# Designing a minibinder against a Macrococcus sigma factor

The target is a sigma-70 family RNA polymerase sigma factor from Macrococcus.

Target sequence: MALSDTKEYIKELIDSYAWKNNMLKTDKEYFQIKITAAYGIESSLPSGKGTTSDKVGNEIIRRISRQERLQQYADDIVFMNYCANQLEGIEREILEYRFDGRSLNNCGALLGIKRTRLENIHDSIIEKCTKVYETKKEEKEKQ

Starting binder: DEDAEEAIEEDLAEALRDFGDYAQQQLRNNLAAAAAADDDDYSSEEVIEEIIRHLRRQYRSFLRDFRRVLRR

Computed backbone of the complex, before any changes:
């Protein structure tokens, strides 16, 4: 993946943090799947008495697909939280406002940051998060 | 197979409702902050337009991500 593609990926992770986090926090079935994994899946299956392939099988497929999707959101959130913890000062403040779902210009207005400086800070945040991503990717490939 | 696709479509419908609720809350939160932004560098109109574009990008990101899962 080229460096410019990685920077675009990082921008997408920042832009999507708030809605991904919201999906994780409000999804009762995601929480129930976590409990089911701890105590066994059968306790949460539908009690309806169609054929297994008609009702129970479909419910299992839906839960697995939902779990995989929500797990990807959780992984994205964990990575971005790790990135934010590497930042300090105004860069961290801006990134955390972005995590709350605020647009970039909204962040600048709230913090009293002139537009040119805001763009430079945003570029710096992206560059630092890109370096964290590439470092973690290299560590994974060496293992 | 058709039943598995129907189950995934039900998951999408639920996720779209949740995203709609999220988007409404985000619009309210961002608009409240935009009212405090009326100066030469950040006109309220420019901030509001960016908020709308920001939410549209999030919606496209959500749909793209969900379609990626459905293709599996």

All structures and binding effects described here are model predictions, and none is an experimental finding.

## Trial 1

Which way does predicted binding move with Phe19Gln, in helix 1 of a starting binder that has no reliable placement on the target?

Downward: predicted binding deteriorates, so the starting design remains the template, the best design so far on which each trial builds. The variant cannot be placed reliably either, so contacts offer no explanation for the cost of trading an aromatic ring for a polar amide.

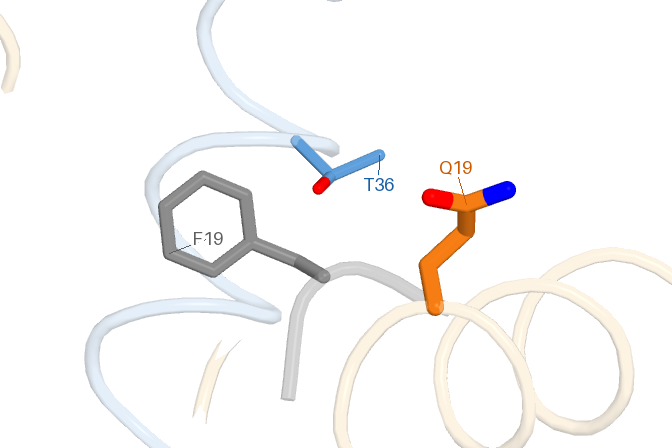
Phe19Gln near target Thr36, with the old binder laid onto the new pose, the old side chain gray, the new one orange and the target blue. Only one of the repeated predictions is pictured each time, with dashes for its possible hydrogen bonds; the description keeps to bonds found in a majority of the models.

## Trial 2

Does Ala15Glu, which adds a negative charge to helix 1 of the still unplaced binder, enhance binding?

No, it reduces predicted binding and is discarded. The binder's position stays uncertain, leaving the cause open.

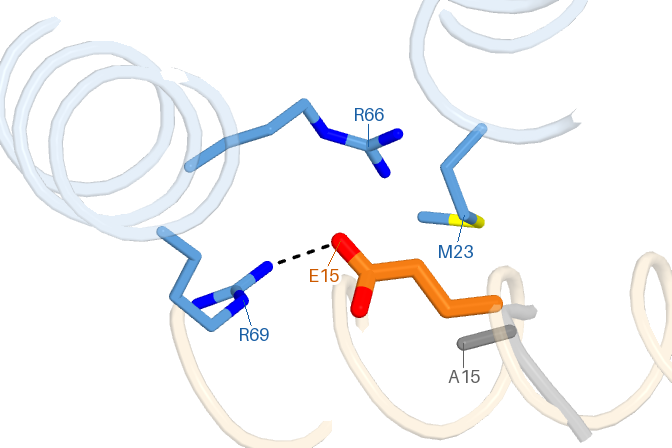
Ala15Glu with target Met23, Arg66 and Arg69.

## Trial 3

Should I expect a boost from Glu50Asp, which shortens a helix 2 side chain with no established partners?

Yes, a boost is predicted, and this variant becomes the template. The binder now takes a definite position, with its Asp50 hydrogen bonding to target Ser103 and resting against target Asn105. The shorter, less flexible side chain may hold its carboxylate at a better distance from the serine hydroxyl.

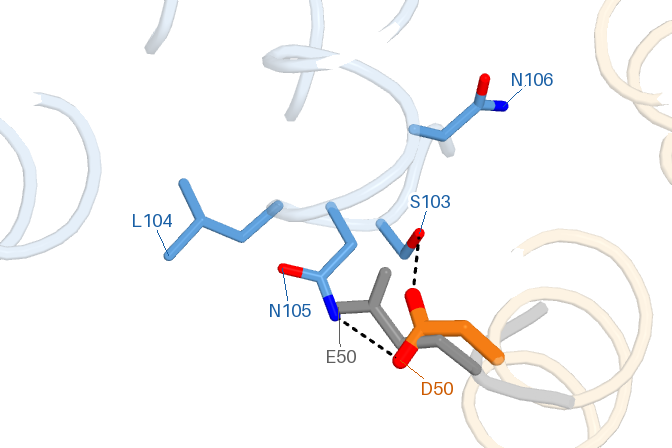
Glu50Asp with target Ser103, Leu104, Asn105 and Asn106.

## Trial 4

Is binding lost with Asp3His, which replaces a helix 1 acid lying close to the like charge of target Asp54?

No, predicted binding is preserved, and the template stays as it is. Binder His3 lies against target Asp54, but relieving the repulsion apparently counts for little here.

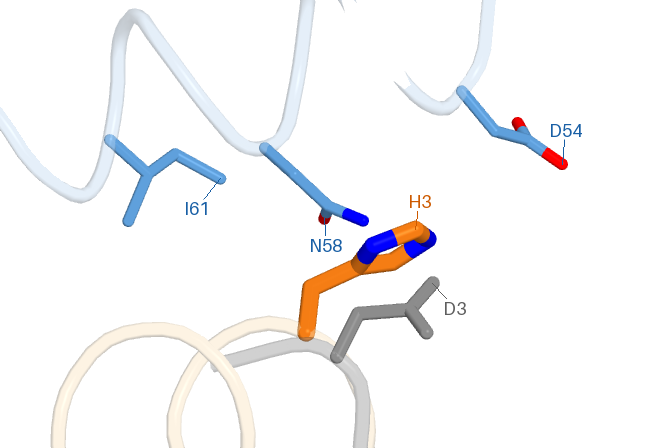
Asp3His with target Asp54, Asn58 and Ile61.

## Trial 5

Binder Asn30, in helix 1, hydrogen bonds to target Arg102, while binder Phe62, in helix 2, sits against target Trp19 and Met23. Would one anticipate Asn30Thr/Phe62Leu binding less well than the template?

Yes, weaker binding is predicted, and both substitutions are dropped. The binder's placement becomes uncertain. Threonine may not reach the arginine, or leucine may cover the hydrophobic patch less fully, but their effects cannot be separated.

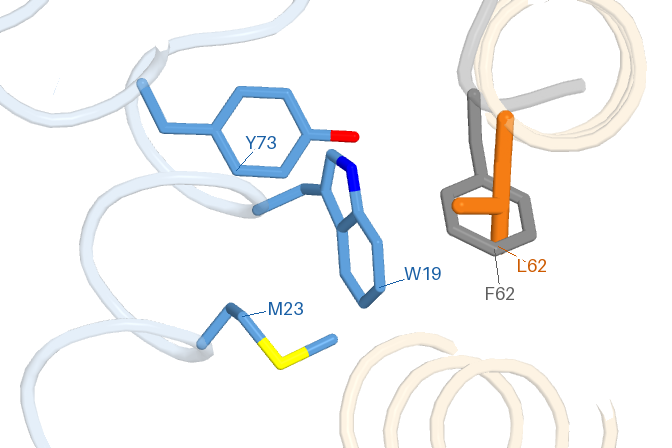
Phe62Leu with target Trp19, Met23 and Tyr73.

## Trial 6

In which direction does binding shift with Tyr22Arg, which replaces a helix 1 ring nestled against target Ala18, Trp19 and Asn22?

Downward: modelled binding deteriorates, so the tyrosine stays. No dependable arrangement of the complex emerges. A flexible, charged side chain is probably a poor replacement for a flat ring on this uncharged surface.

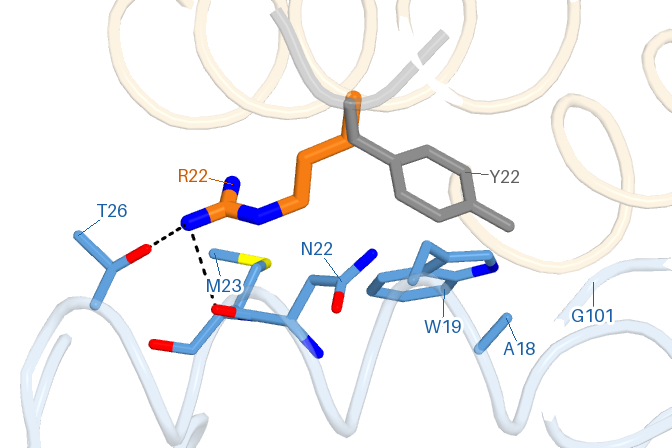
Tyr22Arg with target Ala18, Trp19, Asn22 and their neighbors.

## Trial 7

Binder His54, in helix 2, touches target Asp15 and Ser103. Does His54Lys enhance binding?

No, it reduces computed binding and is set aside. Although lysine could in principle pair with the target's aspartate, the binder loses its defined position. The site may suit a compact polar group better than a long charged one.

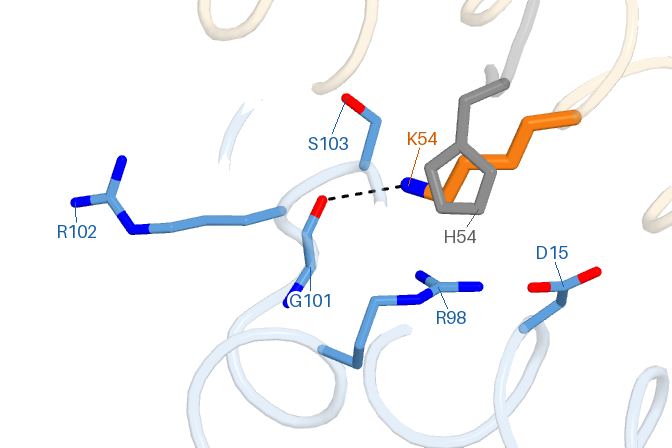
His54Lys with target Asp15, Arg98, Gly101, Arg102 and Ser103.

## Trial 8

Binder Asp50 engages target Ser103 and Asn105, and binder Phe62 covers target Trp19 and Met23. Should I expect Asp50Asn/Phe62Tyr to boost binding?

No, expect a steep decline, and neither substitution is kept. The complex can no longer be modelled with confidence. Both changes roughly preserve shape, which suggests that the lost charge, the hydroxyl added at a hydrophobic patch, or both are poorly tolerated.

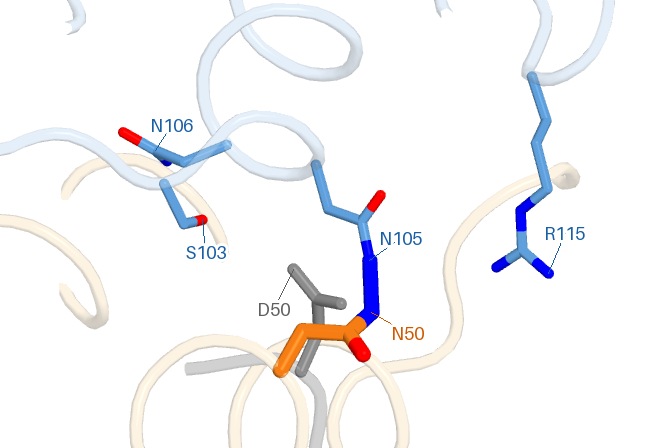
Asp50Asn with target Ser103, Asn105, Asn106 and Arg115.

## Trial 9

Is binding lost with Asp18Gln, at a helix 1 position that leans on target Met23?

No, a gain is predicted, and the substitution joins the template. Binder Gln18 touches the same methionine. With no new partner to explain the gain, one plausible reading is that a longer, neutral side chain is easier to bury beside a nonpolar residue than a carboxylate is.

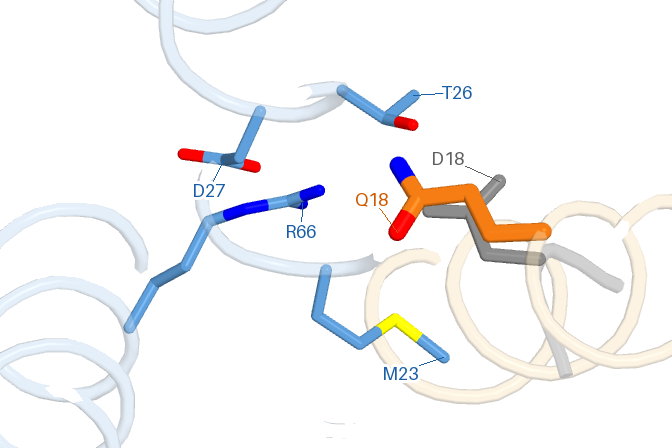
Asp18Gln with target Met23, Thr26, Asp27 and Arg66.

## Trial 10

Binder Ala7, in helix 1, fits against target Arg62. Would the Ala7Asn variant be expected to bind less well than the template?

Yes, weaker binding is predicted, so alanine remains. The variant has no clear position on the target. Asparagine may crowd a close approach, and it also favors helices less than alanine does.

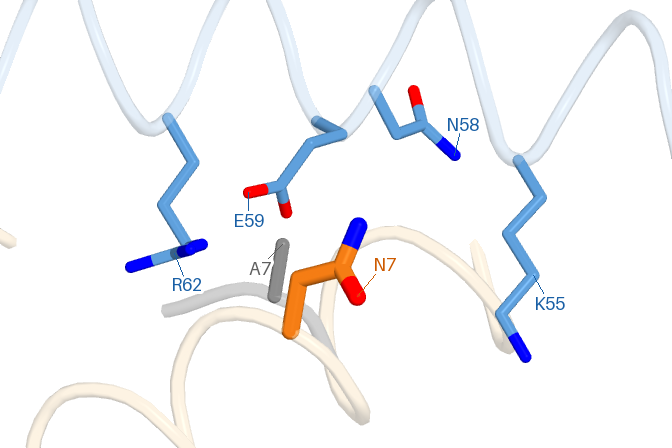
Ala7Asn with target Lys55, Asn58, Glu59 and Arg62.

## Trial 11

Which way does binding go with Ser61Tyr, where the helix 2 serine hydrogen bonds to target Glu12?

Downward: predicted binding deteriorates, and the template is unchanged. Binder Tyr61 lies against target Glu12 and Asp15 without the hydrogen bond, while a bond from binder Asp50 moves from the side chain of target Asn105 to its backbone. The bulky ring probably carries its hydroxyl too far out to stand in for serine's.

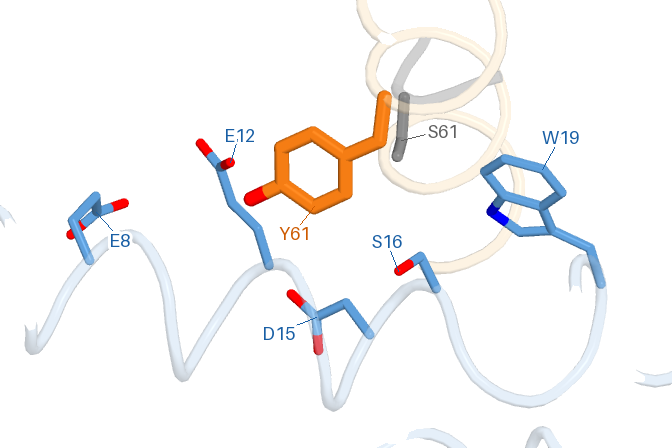
Ser61Tyr with target Glu8, Glu12, Asp15, Ser16 and Trp19.

## Trial 12

Tyr42, in the binder's loop, contacts target Asn105, Gly108, Ala109, Ile113 and Arg115, and hydrogen bonds to that isoleucine's backbone. Binder Val69, in helix 2, touches target Arg69. Does Tyr42Val/Val69Asp enhance binding?

No, it greatly reduces predicted binding, and the pair is rejected. The binder no longer settles in a reliable position. Valine can neither fill the tyrosine's space nor make its hydrogen bond, a likely cause, though the new aspartate may contribute.

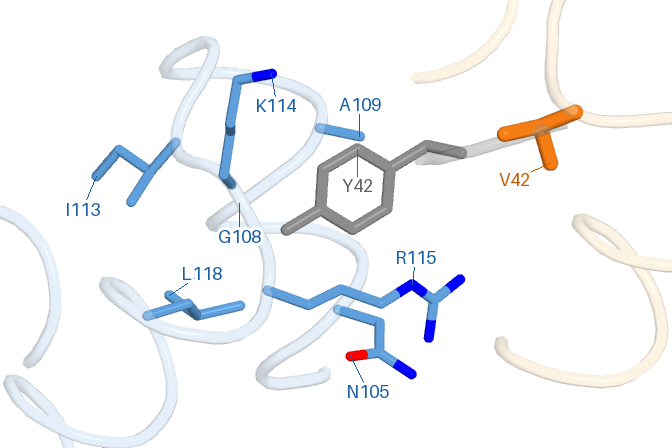
Tyr42Val, laid onto the template's pose, with target residues including Asn105, Ala109, Ile113 and Arg115.

## Trial 13

Binder Ser61 bonds to target Glu12, while the binder's terminal Arg72 has no consistent partner. Should I expect Ser61Phe/Arg72Leu to boost binding?

No, expect a large decline, so neither is carried forward. The variant's placement is doubtful. As with tyrosine, a ring at binder position 61 probably sacrifices the hydrogen bond and adds bulk beside acidic residues, although Arg72Leu may share the blame.

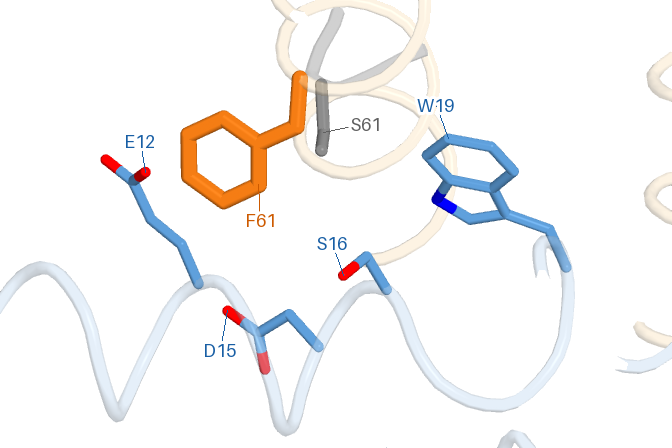
Ser61Phe with target Glu12, Asp15, Ser16 and Trp19.

## Trial 14

Is binding lost with Arg68Glu, which reverses the charge of a helix 2 residue that only grazes target Gln72?

Yes, modelled binding declines, and arginine is retained. The complex becomes poorly defined, which so faint a contact does not explain. Longer-range electrostatics might be involved.

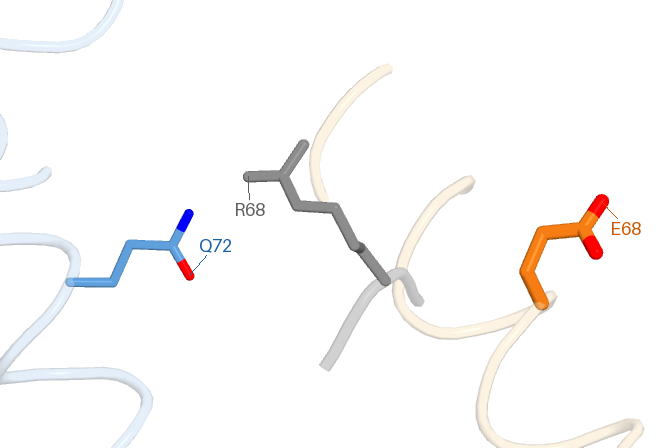
Arg68Glu, laid onto the template's pose, with target Gln72.

## Trial 15

Binder Asp3 touches target Asn58 and sits near the like charge of target Asp54, while Ala37 in the binder's loop brushes target Ala109. Would one anticipate Asp3Leu/Ala37Thr binding less well than the template?

No; better binding is expected, and both substitutions are adopted. The leucine and threonine keep the respective contacts with target Asn58 and Ala109. Elsewhere, binder Glu14 and Arg57 lose salt bridges to target Arg66 and Asp15, and binder Asp50 loses a hydrogen bond to target Asn105. The contacts do not explain the gain, especially since removing the same charge with histidine made no difference.

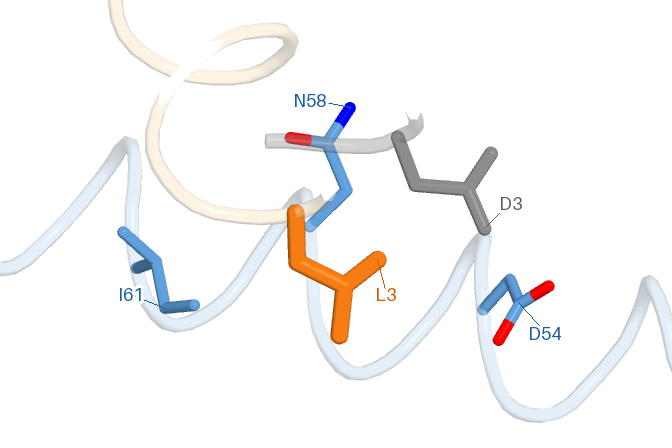
Asp3Leu with target Asp54, Asn58 and Ile61.

## Trial 16

Binder Asp11, in helix 1, forms salt bridges with target Arg66 and Arg69, and binder Val69 rests on the latter. In which direction does Asp11Glu/Val69Phe move binding?

In neither: predicted binding is about the same, and the template stands. The glutamate adds a salt bridge to target Arg62, and the phenylalanine spreads onto target Glu68 and Gln72. These extra contacts may be too exposed to matter, or the two substitutions may offset each other.

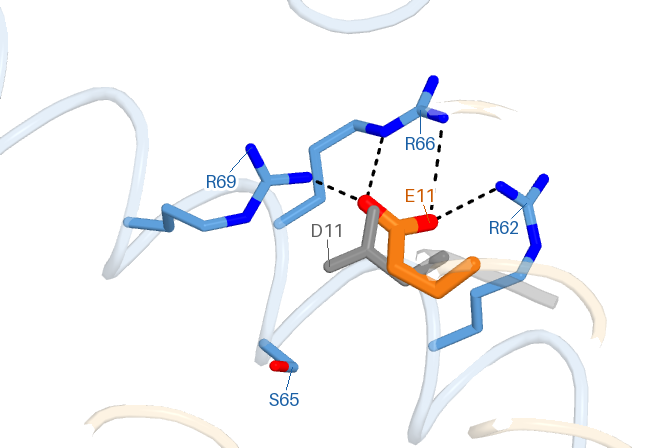
Asp11Glu with target Arg62, Ser65, Arg66 and Arg69.

## Trial 17

Asp39, in the binder's loop, has no lasting target contact, while binder Asp65, in helix 2, touches target Trp19 and hydrogen bonds to target Tyr73. Does Asp39Thr/Asp65Ser enhance binding?

Yes, it enhances predicted binding, and both enter the template. The threonine stays unengaged, while the serine fits against both rings. Target Trp19 also gains a hydrogen bond to the backbone of binder Gln58 and a contact with binder Ser61. A small, neutral residue may let the helix settle closer, though the loop change could also help.

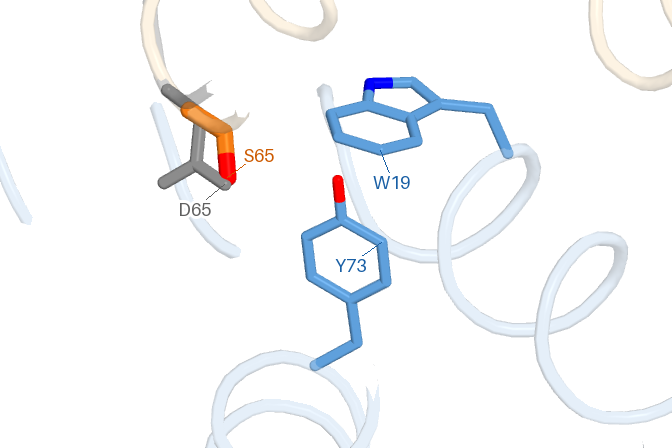
Asp65Ser with target Trp19 and Tyr73.

## Trial 18

Binder Glu14, in helix 1, scarcely reaches target Arg66, and binder Val47, in helix 2, meets target Asn106. Should I expect Glu14Asp/Val47Leu to boost binding?

Yes, a boost is expected, and the pair is carried forward. The aspartate forms a salt bridge with target Arg66, and the leucine spans target Asn105, Asn106 and Ala109. Better charge placement, broader packing or both could be responsible.

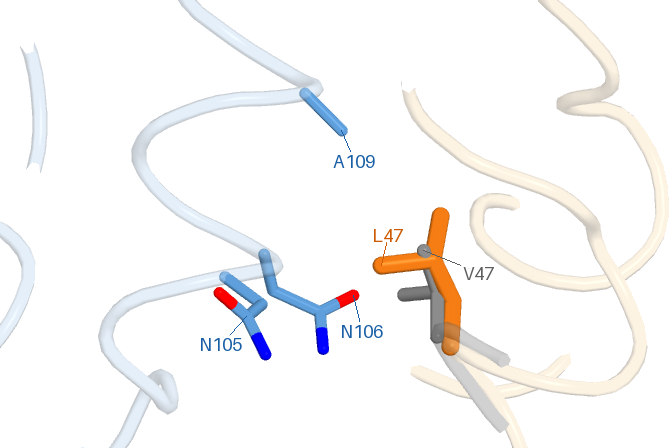
Val47Leu with target Asn105, Asn106 and Ala109.

## Trial 19

In helix 2, binder His54 contacts target Asp15 and Ser103, and binder Phe66 lies on target Arg69. Is binding lost with His54Asn/Phe66Leu?

No, a gain is computed, and both are kept. The asparagine hydrogen bonds to the backbone of target Gly101 and still meets Ser103, while the leucine only skims target Arg69 and Tyr73. Binder Ala4, Ile8 and Asp11 gain contacts with target Ile61, Ser65 and Arg62 respectively, as binder Leu3 and Ala7 leave target Asn58 and Ile61. The gain may come from the compact amide's bond, from a smaller residue letting helix 1 resettle, or from both.

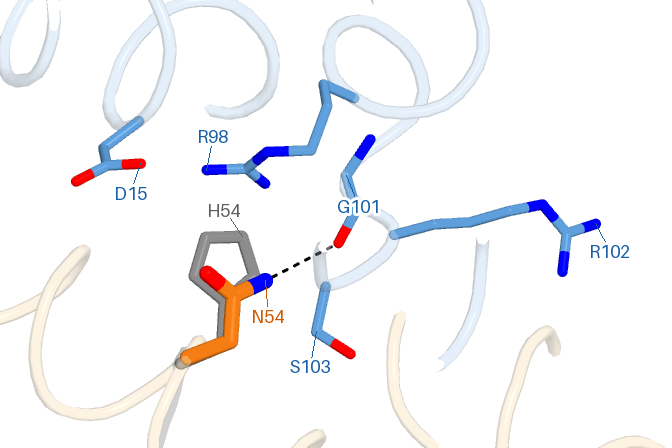
His54Asn with target Asp15, Arg98, Gly101, Arg102 and Ser103.

## What does this target want from a binder?

The best design overall comes from trial 19, with a confidently modelled interface and far better predicted binding than the start.

Final binder: DELAEEAIEEDLADALRQFGDYAQQQLRNNLAAAAATDTDDYSSEELIEDIIRNLRRQYRSFLRSLRRVLRR

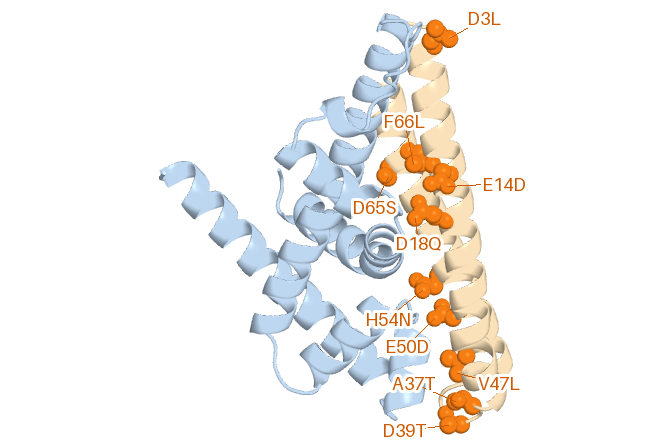
The final complex, with the target pale blue, the binder pale orange and side chains that differ from the start as orange spheres.

The predictions favor aromatic cover over the target's Trp19 and Met23 patch, supplied by binder Phe19, Tyr22 and Phe62 and flanked by neutral Gln18 and Ser65. Along target Gly101 to Ser103, they favor short polar side chains, the binder's Asp50 and Asn54. Nearby, binder Tyr42 and Leu47 provide bulk against target Asn105 and Ala109. Acids at binder positions 11 and 14 complement the target's Arg62 and Arg66 patch.

The predictions disfavor enlarging binder Ala7, putting a ring in place of binder Ser61, placing long positive side chains at binder positions 22 or 54, and introducing glutamate at 15 or 68. Every variant that replaces binder Phe19, Tyr22, Tyr42 or Phe62 is predicted to bind less well, though the last two change only alongside other substitutions.